Target, a putative transcriptional regulator from Micrococcus: MYPTPLTSDVARAGRALAQVGVGALAAAAGLEKEQLRRFEKGLADLRVDERLRLEKALRKYGVGLVPEDEFGGTGVRRIFTAEKSRRLEALENEGGPAYEDDI

Starting binder, a nanobody (VHH): EVQLVESGGGLVQPGGSLRLSCAASGFDILIVVYIGWVRRAPGKGEELVARILALMGTTSYADSVKGRFTISADISKNTAYLQMNSLRVEDTAVYYCARVVWDYGRRTYYGDYWGQGTLVTVSS

Structure prediction before any mutation:
Amino acid sequence: MYPTPLTSDVARAGRALAQVGVGALAAAAGLEKEQLRRFEKGLADLRVDERLRLEKALRKYGVGLVPEDEFGGTGVRRIFTAEKSRRLEALENEGGPAYEDDI
Amino acid sequence: EVQLVESGGGLVQPGGSLRLSCAASGFDILIVVYIGWVRRAPGKGEELVARILALMGTTSYADSVKGRFTISADISKNTAYLQMNSLRVEDTAVYYCARVVWDYGRRTYYGDYWGQGTLVTVSS
């Protein structure tokens, strides 16, 4: 399998774009909070399976990895528009799942 | 184990249409990789005709096929497709599905996993 280049700096940038706390992201990835914090700071590694779970967790929060291509290097990008990302975050904070364009 | 299996090749007249399929197994096409279609014709090198990043829905096409070919993905079937319309004799080639990676030094894409290829012949 082609390994996704999820480095500590890209992961930290991804969590910032996802607008999610380290505890929530770690829980979604099946990681300990401190484990994720140390990885983001470059102080610890994650196994390949753990990096894949973290990538998957970022996807749940609307952030995807972008591989290197002819336009630039590895990075992260919102899967949804900024408006949809704010709506996803608001649903998780309000205690009810109602992500839709039903305004 | 990563596998890519192409299907849908065949003989078609100029101006006709054909749809190629690429069934992926051993990985989820939704992961952050490009899936592409590469073709080889006699006397020509490899050409990446289309690529898609399924997670983002981003696509790119070679100039030679823009407006005629469309790459897509069906996540539920873990399958990528190449819809080829307005086919021309010069589209005759073996078409390979591949996971493609940017080679910065050569300024081109290369495949790290390839299917077996499916022959497309466009002939009047």
């Amino acid at each position: 399998m082609y390994p996704t280049p999820l480095t500590s700096d890209v992961a930290r940038a991804g969590r910032a774009l996802a607008q999610v706390g380290v505890g929530a992201l770690a829980a979604a990835a099946g990681l300990e909070k401190e484990q994720l914090r140390r990885f983001e700071k470059g102080l610890a590694d994650l196994r390949v399976d753990e990096r894949l779970r973290l990538e998957k967790a970022l996807r749940k929060y609307g952030v995807g990895l972008v591989p290197e291509d002819e336009f630039g290097g590895t990075g992260v990008r919102r899967i949804f528009t900024a408006e949809k990302s704010r709506r996803l975050e608001a649903l998780e904070n309000e205690g009810g799942p109602a992500y839709e364009d039903d305004i | 184990e990563v596998q890519l299996v192409e299907s849908g090749g065949g003989l078609v007249q100029p101006g006709g249409s054909l749809r190629l399929s690429c069934a992926a197994s051993g990985f989820d096409i939704l992961i952050v990789v490009y899936i592409g279609w590469v073709r080889r014709a006699p006397g020509k090198g490899e050409e990446l005709v289309a690529r898609i990043l399924a997670l983002m829905g981003t696509t790119s096409y070679a100039d030679s096929v823009k407006g005629r070919f469309t790459i897509s993905a069906d996540i539920s079937k873990n399958t990528a497709y190449l819809q080829m319309n307005s086919l021309r004799v010069e589209d005759t080639a073996v078409y390979y599905c591949a996971r493609v990676v940017w080679d910065y030094g050569r300024r081109t894409y290369y495949g790290d996993y390839w299917g077996q290829g499916t022959l497309v012949t466009v002939s009047s």

The site on the target spans a helix bearing E55 and R59, strand residues G64 to V66 and R77, nearby I79, and a loop where P67 leads into the acidic run E68, D69 and E70. The target's N-terminus also contributes. At the start, the binder's CDR1 lies across E55 and the L65 to D69 stretch, CDR2 reaches from R59 and I79 to E70, and CDR3 meets the acidic run.

Residues are numbered sequentially along each chain, not by an antibody scheme. All structures are predicted, and every binding outcome is computed from them rather than measured. Each mutant is made from, and compared with, the parent sequence, meaning the best design so far.

## Mutant 1: V32S

Binder V32, in CDR1, rests against target L65, V66 and P67 and hydrogen bonds to E55 through its backbone. If we introduce V32S, what we see is tighter predicted binding.

Serine keeps the E55 bond and the L65 contact, while binder D28 gains a salt bridge to target R59. The smaller side chain may let CDR1 settle more favorably. V32S is carried forward.

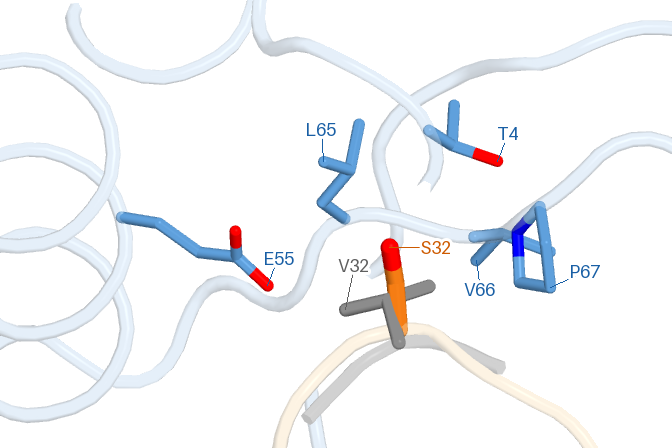
V32S beside target E55, L65, V66 and P67, with the old side chain gray, the new one orange and target residues blue. Dashes in these pictures mark polar contacts in a single prediction; only those that persist from model to model count as bonds in the text.

## Mutant 2: L53R+Y110F

In the binder, CDR2 residue L53 leans on target P67, while Y110 in CDR3 has no consistent partner. The thing to know about L53R+Y110F is that it greatly weakens the predicted interaction.

No reliable binding pose emerges. Placing a charge against proline's nonpolar ring is a plausible cause, although the two replacements are not separated here.

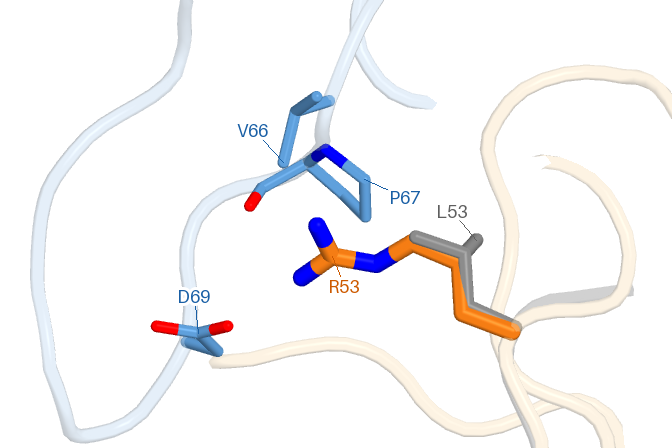
L53R laid onto the parent's pose, with target V66, P67 and D69.

## Mutant 3: L53I

This replacement changes only binder L53, the neighbor of target P67, to its isomer. The computed binding call for L53I is a large loss.

The binder can no longer be placed with confidence. Isoleucine is similarly hydrophobic but branches closer to the backbone, so this position probably depends on leucine's shape.

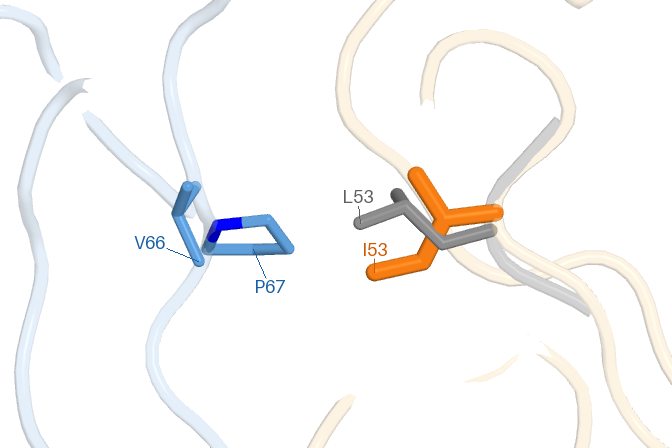
L53I next to target V66 and P67.

## Mutant 4: A54R+R99G

Binder A54, in CDR2, makes no lasting target contact, and R99, in CDR3, hydrogen bonds to the backbone of target M1. For A54R+R99G, the direction of predicted binding is steeply downward.

There is no dependable pose to inspect. Arginine may be poorly accommodated at 54, or glycine may loosen the base of CDR3, but neither can be singled out.

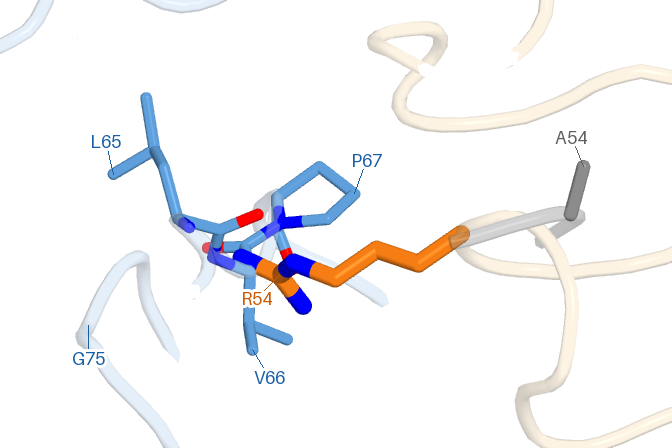
A54R laid onto the parent's pose, near target L65, V66, P67 and G75.

## Mutant 5: S32I+L55E

Binder S32 contacts target E55 and L65, while binder L55, in CDR2, sits against target R59, G64 and I79. Modelling places S32I+L55E far below the parent sequence.

The complex is too uncertain to assign contacts. Glutamate may pay for burying its charge beside I79, despite the nearby arginine, and isoleucine may crowd position 32.

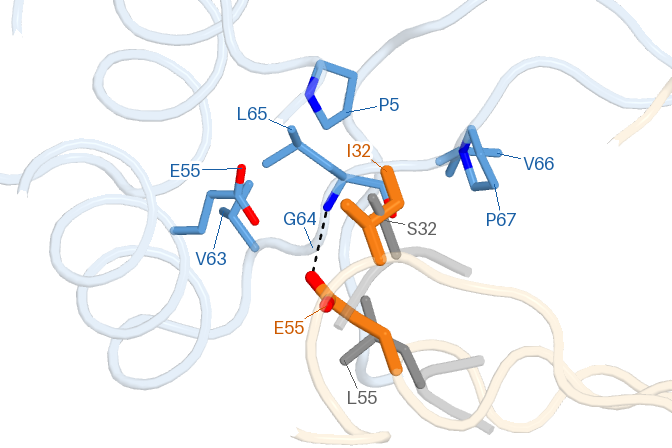
S32I+L55E with target P5, E55 and V63 through P67.

## Mutant 6: S32T

Binder S32, with its backbone bond to target E55 and its contact with L65, gains a methyl group. If we introduce S32T, predicted binding holds steady.

Threonine adds hydrogen bonds to E55 and the L65 backbone, and also touches V66 and P67. These extra contacts bring no clear advantage, so serine stays.

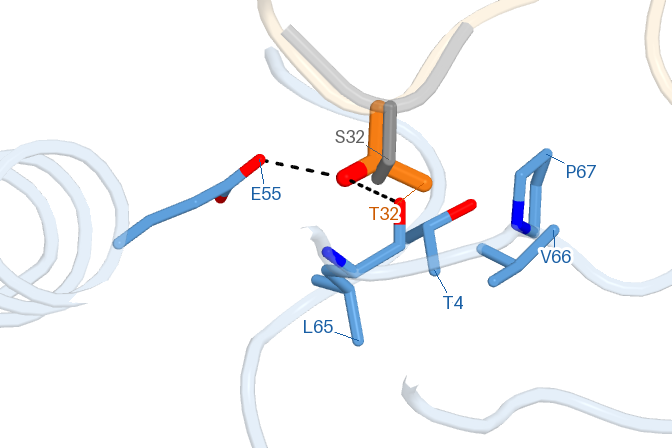
S32T among target T4, E55, L65, V66 and P67.

## Mutant 7: Y109R

Binder Y109, in CDR3, hydrogen bonds to both the backbone and the side chain of target E70. The main point about Y109R is that it sharply weakens the modelled interaction.

The prediction settles on no trustworthy arrangement. A positive charge looks suited to an acidic loop, but it apparently cannot replace the way tyrosine's rigid ring positions its hydroxyl.

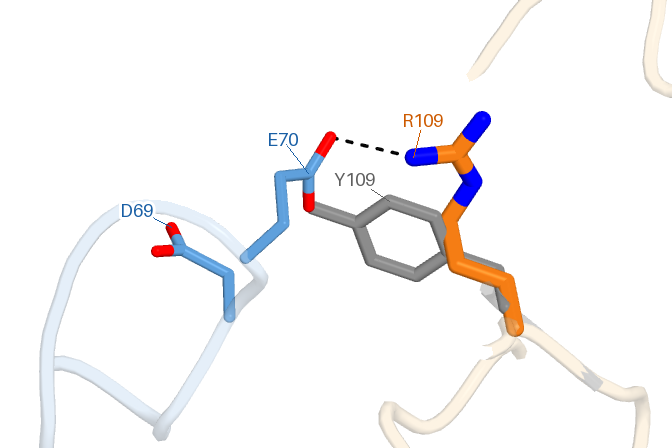
Y109R beside target D69 and E70.

## Mutant 8: Y104F

Binder Y104, in CDR3, only grazes target E68. The predicted binding call for Y104F is no change.

Phenylalanine is just as marginal a neighbor of E68, suggesting that the tyrosine hydroxyl contributes little. Binder S32 picks up a hydrogen bond to target E55, but the parent sequence stands.

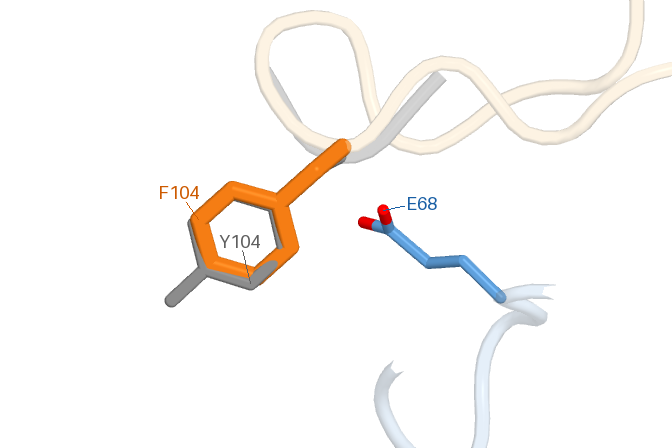
Y104F near target E68.

## Mutant 9: L30F+Y104S

Binder L30, in CDR1, bonds to target R59 through its backbone, and binder Y104 lies at the fringe of target E68. For L30F+Y104S, predicted binding moves upward.

F30 keeps the backbone bond, and S104 now hydrogen bonds to E68. Binder I31 also meets target K56, and binder S32 gains a bond to E55. Serine's shorter reach may suit the E68 carboxylate, though credit belongs to the pair. Both replacements enter the parent sequence.

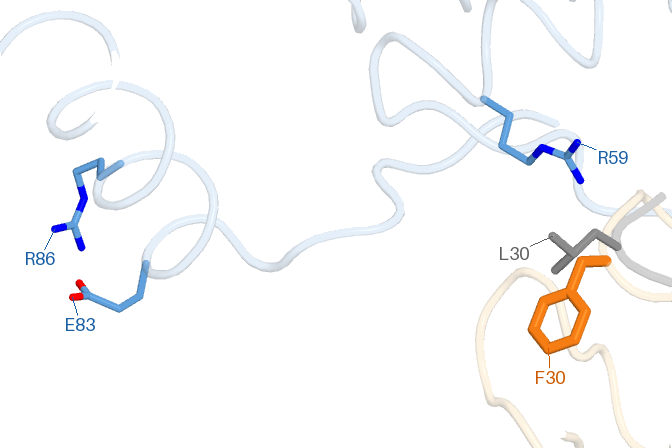
L30F with target R59, E83 and R86.

## Mutant 10: I31Y+S32V

Binder I31 touches target L52 and K56. Binder S32 hydrogen bonds to target T4 and E55 and lies against L65. The prediction ranks I31Y+S32V below the parent sequence.

Y31 meets target Y2, L52 and E55. V32 packs without hydrogen bonding, and binder F30 loses its bond to target R59. Trading CDR1's polar anchors for packing is the likely cost.

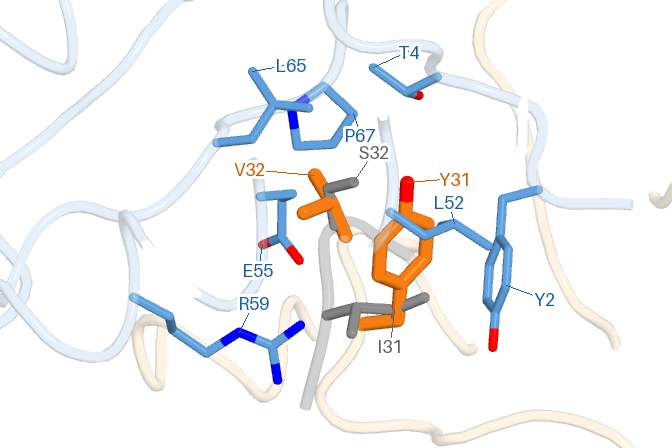
I31Y+S32V amid target Y2, T4, L52, E55, R59 and L65.

## Mutant 11: R51D

Binder R51, in CDR2, forms a salt bridge with target E70. If we reverse its charge with R51D, we see much looser predicted binding.

Aspartate finds no stable partner, and binder Y34 stops packing against target D69. The replacement removes a complementary charge and probably adds repulsion from the acidic loop.

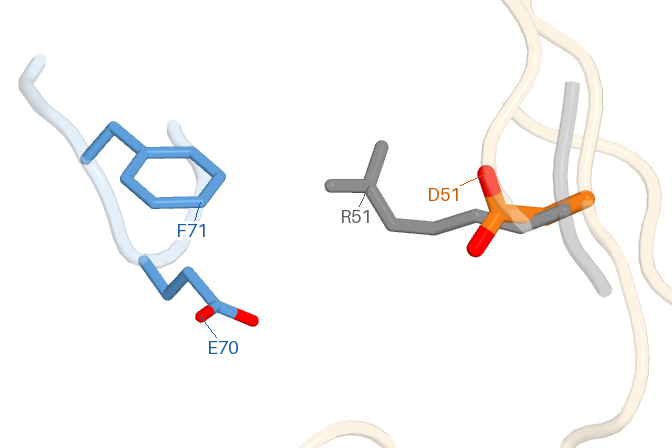
R51D near target E70 and F71.

## Mutant 12: S32T+S104G

Binder S32 engages target T4, E55 and L65, and binder S104 hydrogen bonds to target E68. What matters about S32T+S104G is that it weakens the predicted interaction.

T32 packs more broadly, but G104 hardly reaches E68. Because S32T alone is neutral in an earlier parent, suspicion falls on glycine, through the lost bond or a more flexible loop.

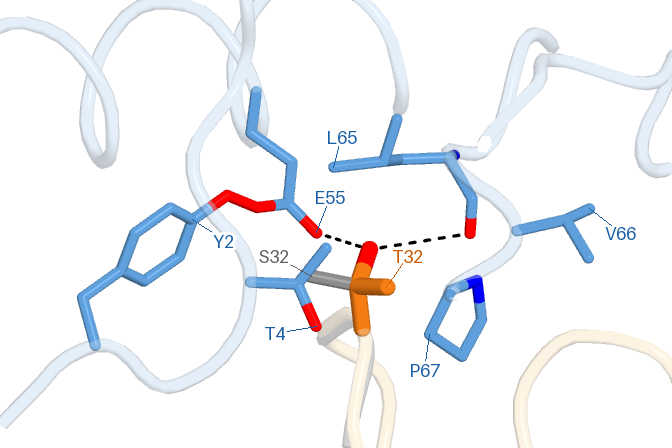
S32T with target Y2, T4, E55 and L65 through P67.

## Mutant 13: Y34R+R99Y

Binder Y34 lies on target P67 and D69 and hydrogen bonds to the latter. Binder R99 contacts target M1 and P3. The computed call for Y34R+R99Y is no real change in binding.

R34 keeps the P67 contact, forms a salt bridge with D69 and bonds to the backbone of P67 and E68. Y99 rests on target Y2. One workable set of contacts seems to replace another, though opposing effects could cancel. Neither replacement is kept.

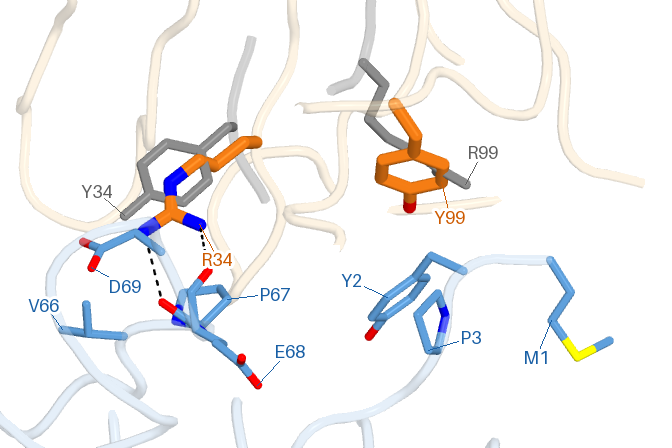
Y34R+R99Y with target M1 through P3 and V66 through D69.

## Mutant 14: L55I+M56F

In the binder's CDR2, L55 touches target R59, G64 and I79, and M56 touches R77 and I79. With L55I+M56F, the direction of expected binding is upward.

I55 retains R59 and I79, while F56 covers G64, L65, V66, R77 and I79. A broad aromatic ring plausibly fills this strand surface better than methionine, although it is not tested alone. Both replacements are carried forward.

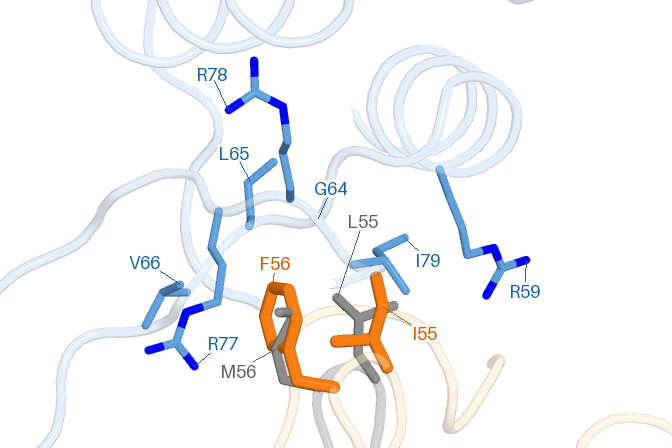
L55I+M56F against target R59, G64 through V66 and R77 through I79.

## Mutant 15: R99K

In the current parent sequence, binder R99 lies against target Y2. Modelling places R99K level with the parent.

Lysine hydrogen bonds to the backbone of target M1 instead. Either long, basic side chain appears adequate beside the N-terminus, and arginine remains.

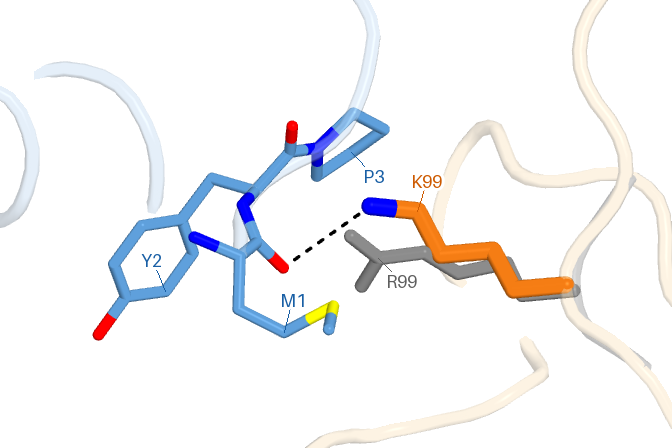
R99K beside target M1, Y2 and P3.

## Mutant 16: D28T+T58I

Binder D28 forms a salt bridge with target R59, while binder T58 just brushes target R77. If we introduce D28T+T58I, predicted binding stays about the same.

The pose shifts, T28 has no regular partner, and I58 remains peripheral. Backbone bonds from binder F30 and S32 to target R59 and E55 also disappear. The contacts do not explain why these losses are tolerated. The parent sequence is unchanged.

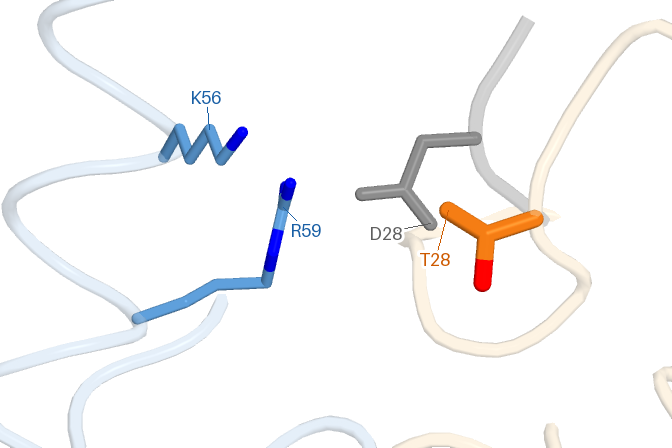
D28T near target K56 and R59.

## Mutant 17: F30L+A54F

Binder F30 bonds to target R59 through its backbone, and binder A54 has no persistent contact. The thing to know about F30L+A54F is that it strengthens the predicted interaction.

The restored L30 keeps that bond and also packs against R59. F54 finds no steady target partner, and binder S32 loses its side-chain bond to E55. The contacts explain little of the gain, though F54 might support the binder's own loops. Both replacements are kept.

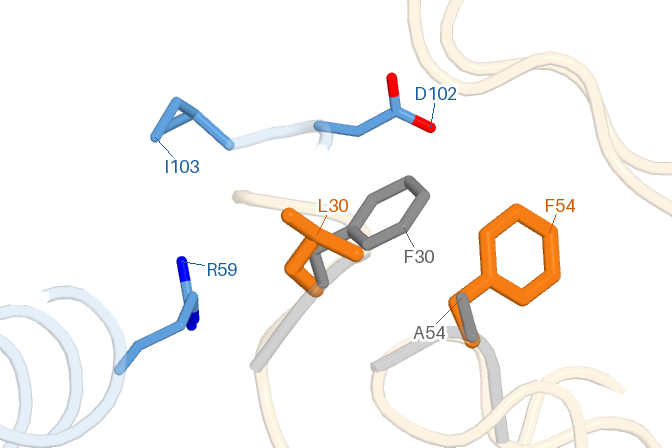
F30L+A54F with target R59, D102 and I103.

## The resulting design

Mutant 17 is the best overall, with predicted binding far above the start. It carries V32S+A54F+L55I+M56F+Y104S.

Its sequence: EVQLVESGGGLVQPGGSLRLSCAASGFDILISVYIGWVRRAPGKGEELVARILFIFGTTSYADSVKGRFTISADISKNTAYLQMNSLRVEDTAVYYCARVVWDSGRRTYYGDYWGQGTLVTVSS

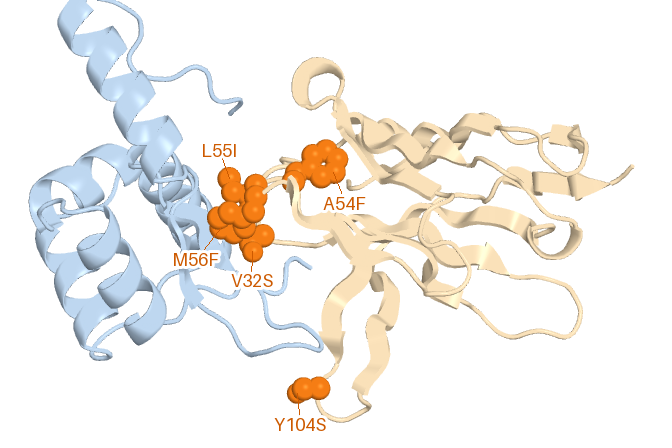
The whole final complex, with the target pale blue, the binder pale orange and side chains that differ from the start as orange spheres.

At the target's acidic loop, the predictions favor a positive charge at binder position 51 and tyrosine at 109, both facing E70. Serine at 104 supplies a hydrogen bond to E68, and Y34 engages D69, with arginine tolerated there in one paired replacement. Binder W102 lies along this loop but is never varied.

Over target P67 and the strands, they favor hydrophobic side chains of particular shapes: leucine at binder position 53, and isoleucine at 55 together with phenylalanine at 56. Near the helix, they favor a small hydroxyl residue at 32, either serine or threonine, and leucine at 30 when paired with phenylalanine at 54. Position 99 accepts arginine or lysine.

The clearest things to avoid, according to the predictions, are an acid at binder position 51, isoleucine at 53 and arginine at 109. Paired replacements also cast doubt on charges at 53, 54 and 55 and on glycine at 99 or 104, and purely hydrophobic side chains appear less suited to 32. This target seems to reward side-chain fit more than added charge or added contacts alone.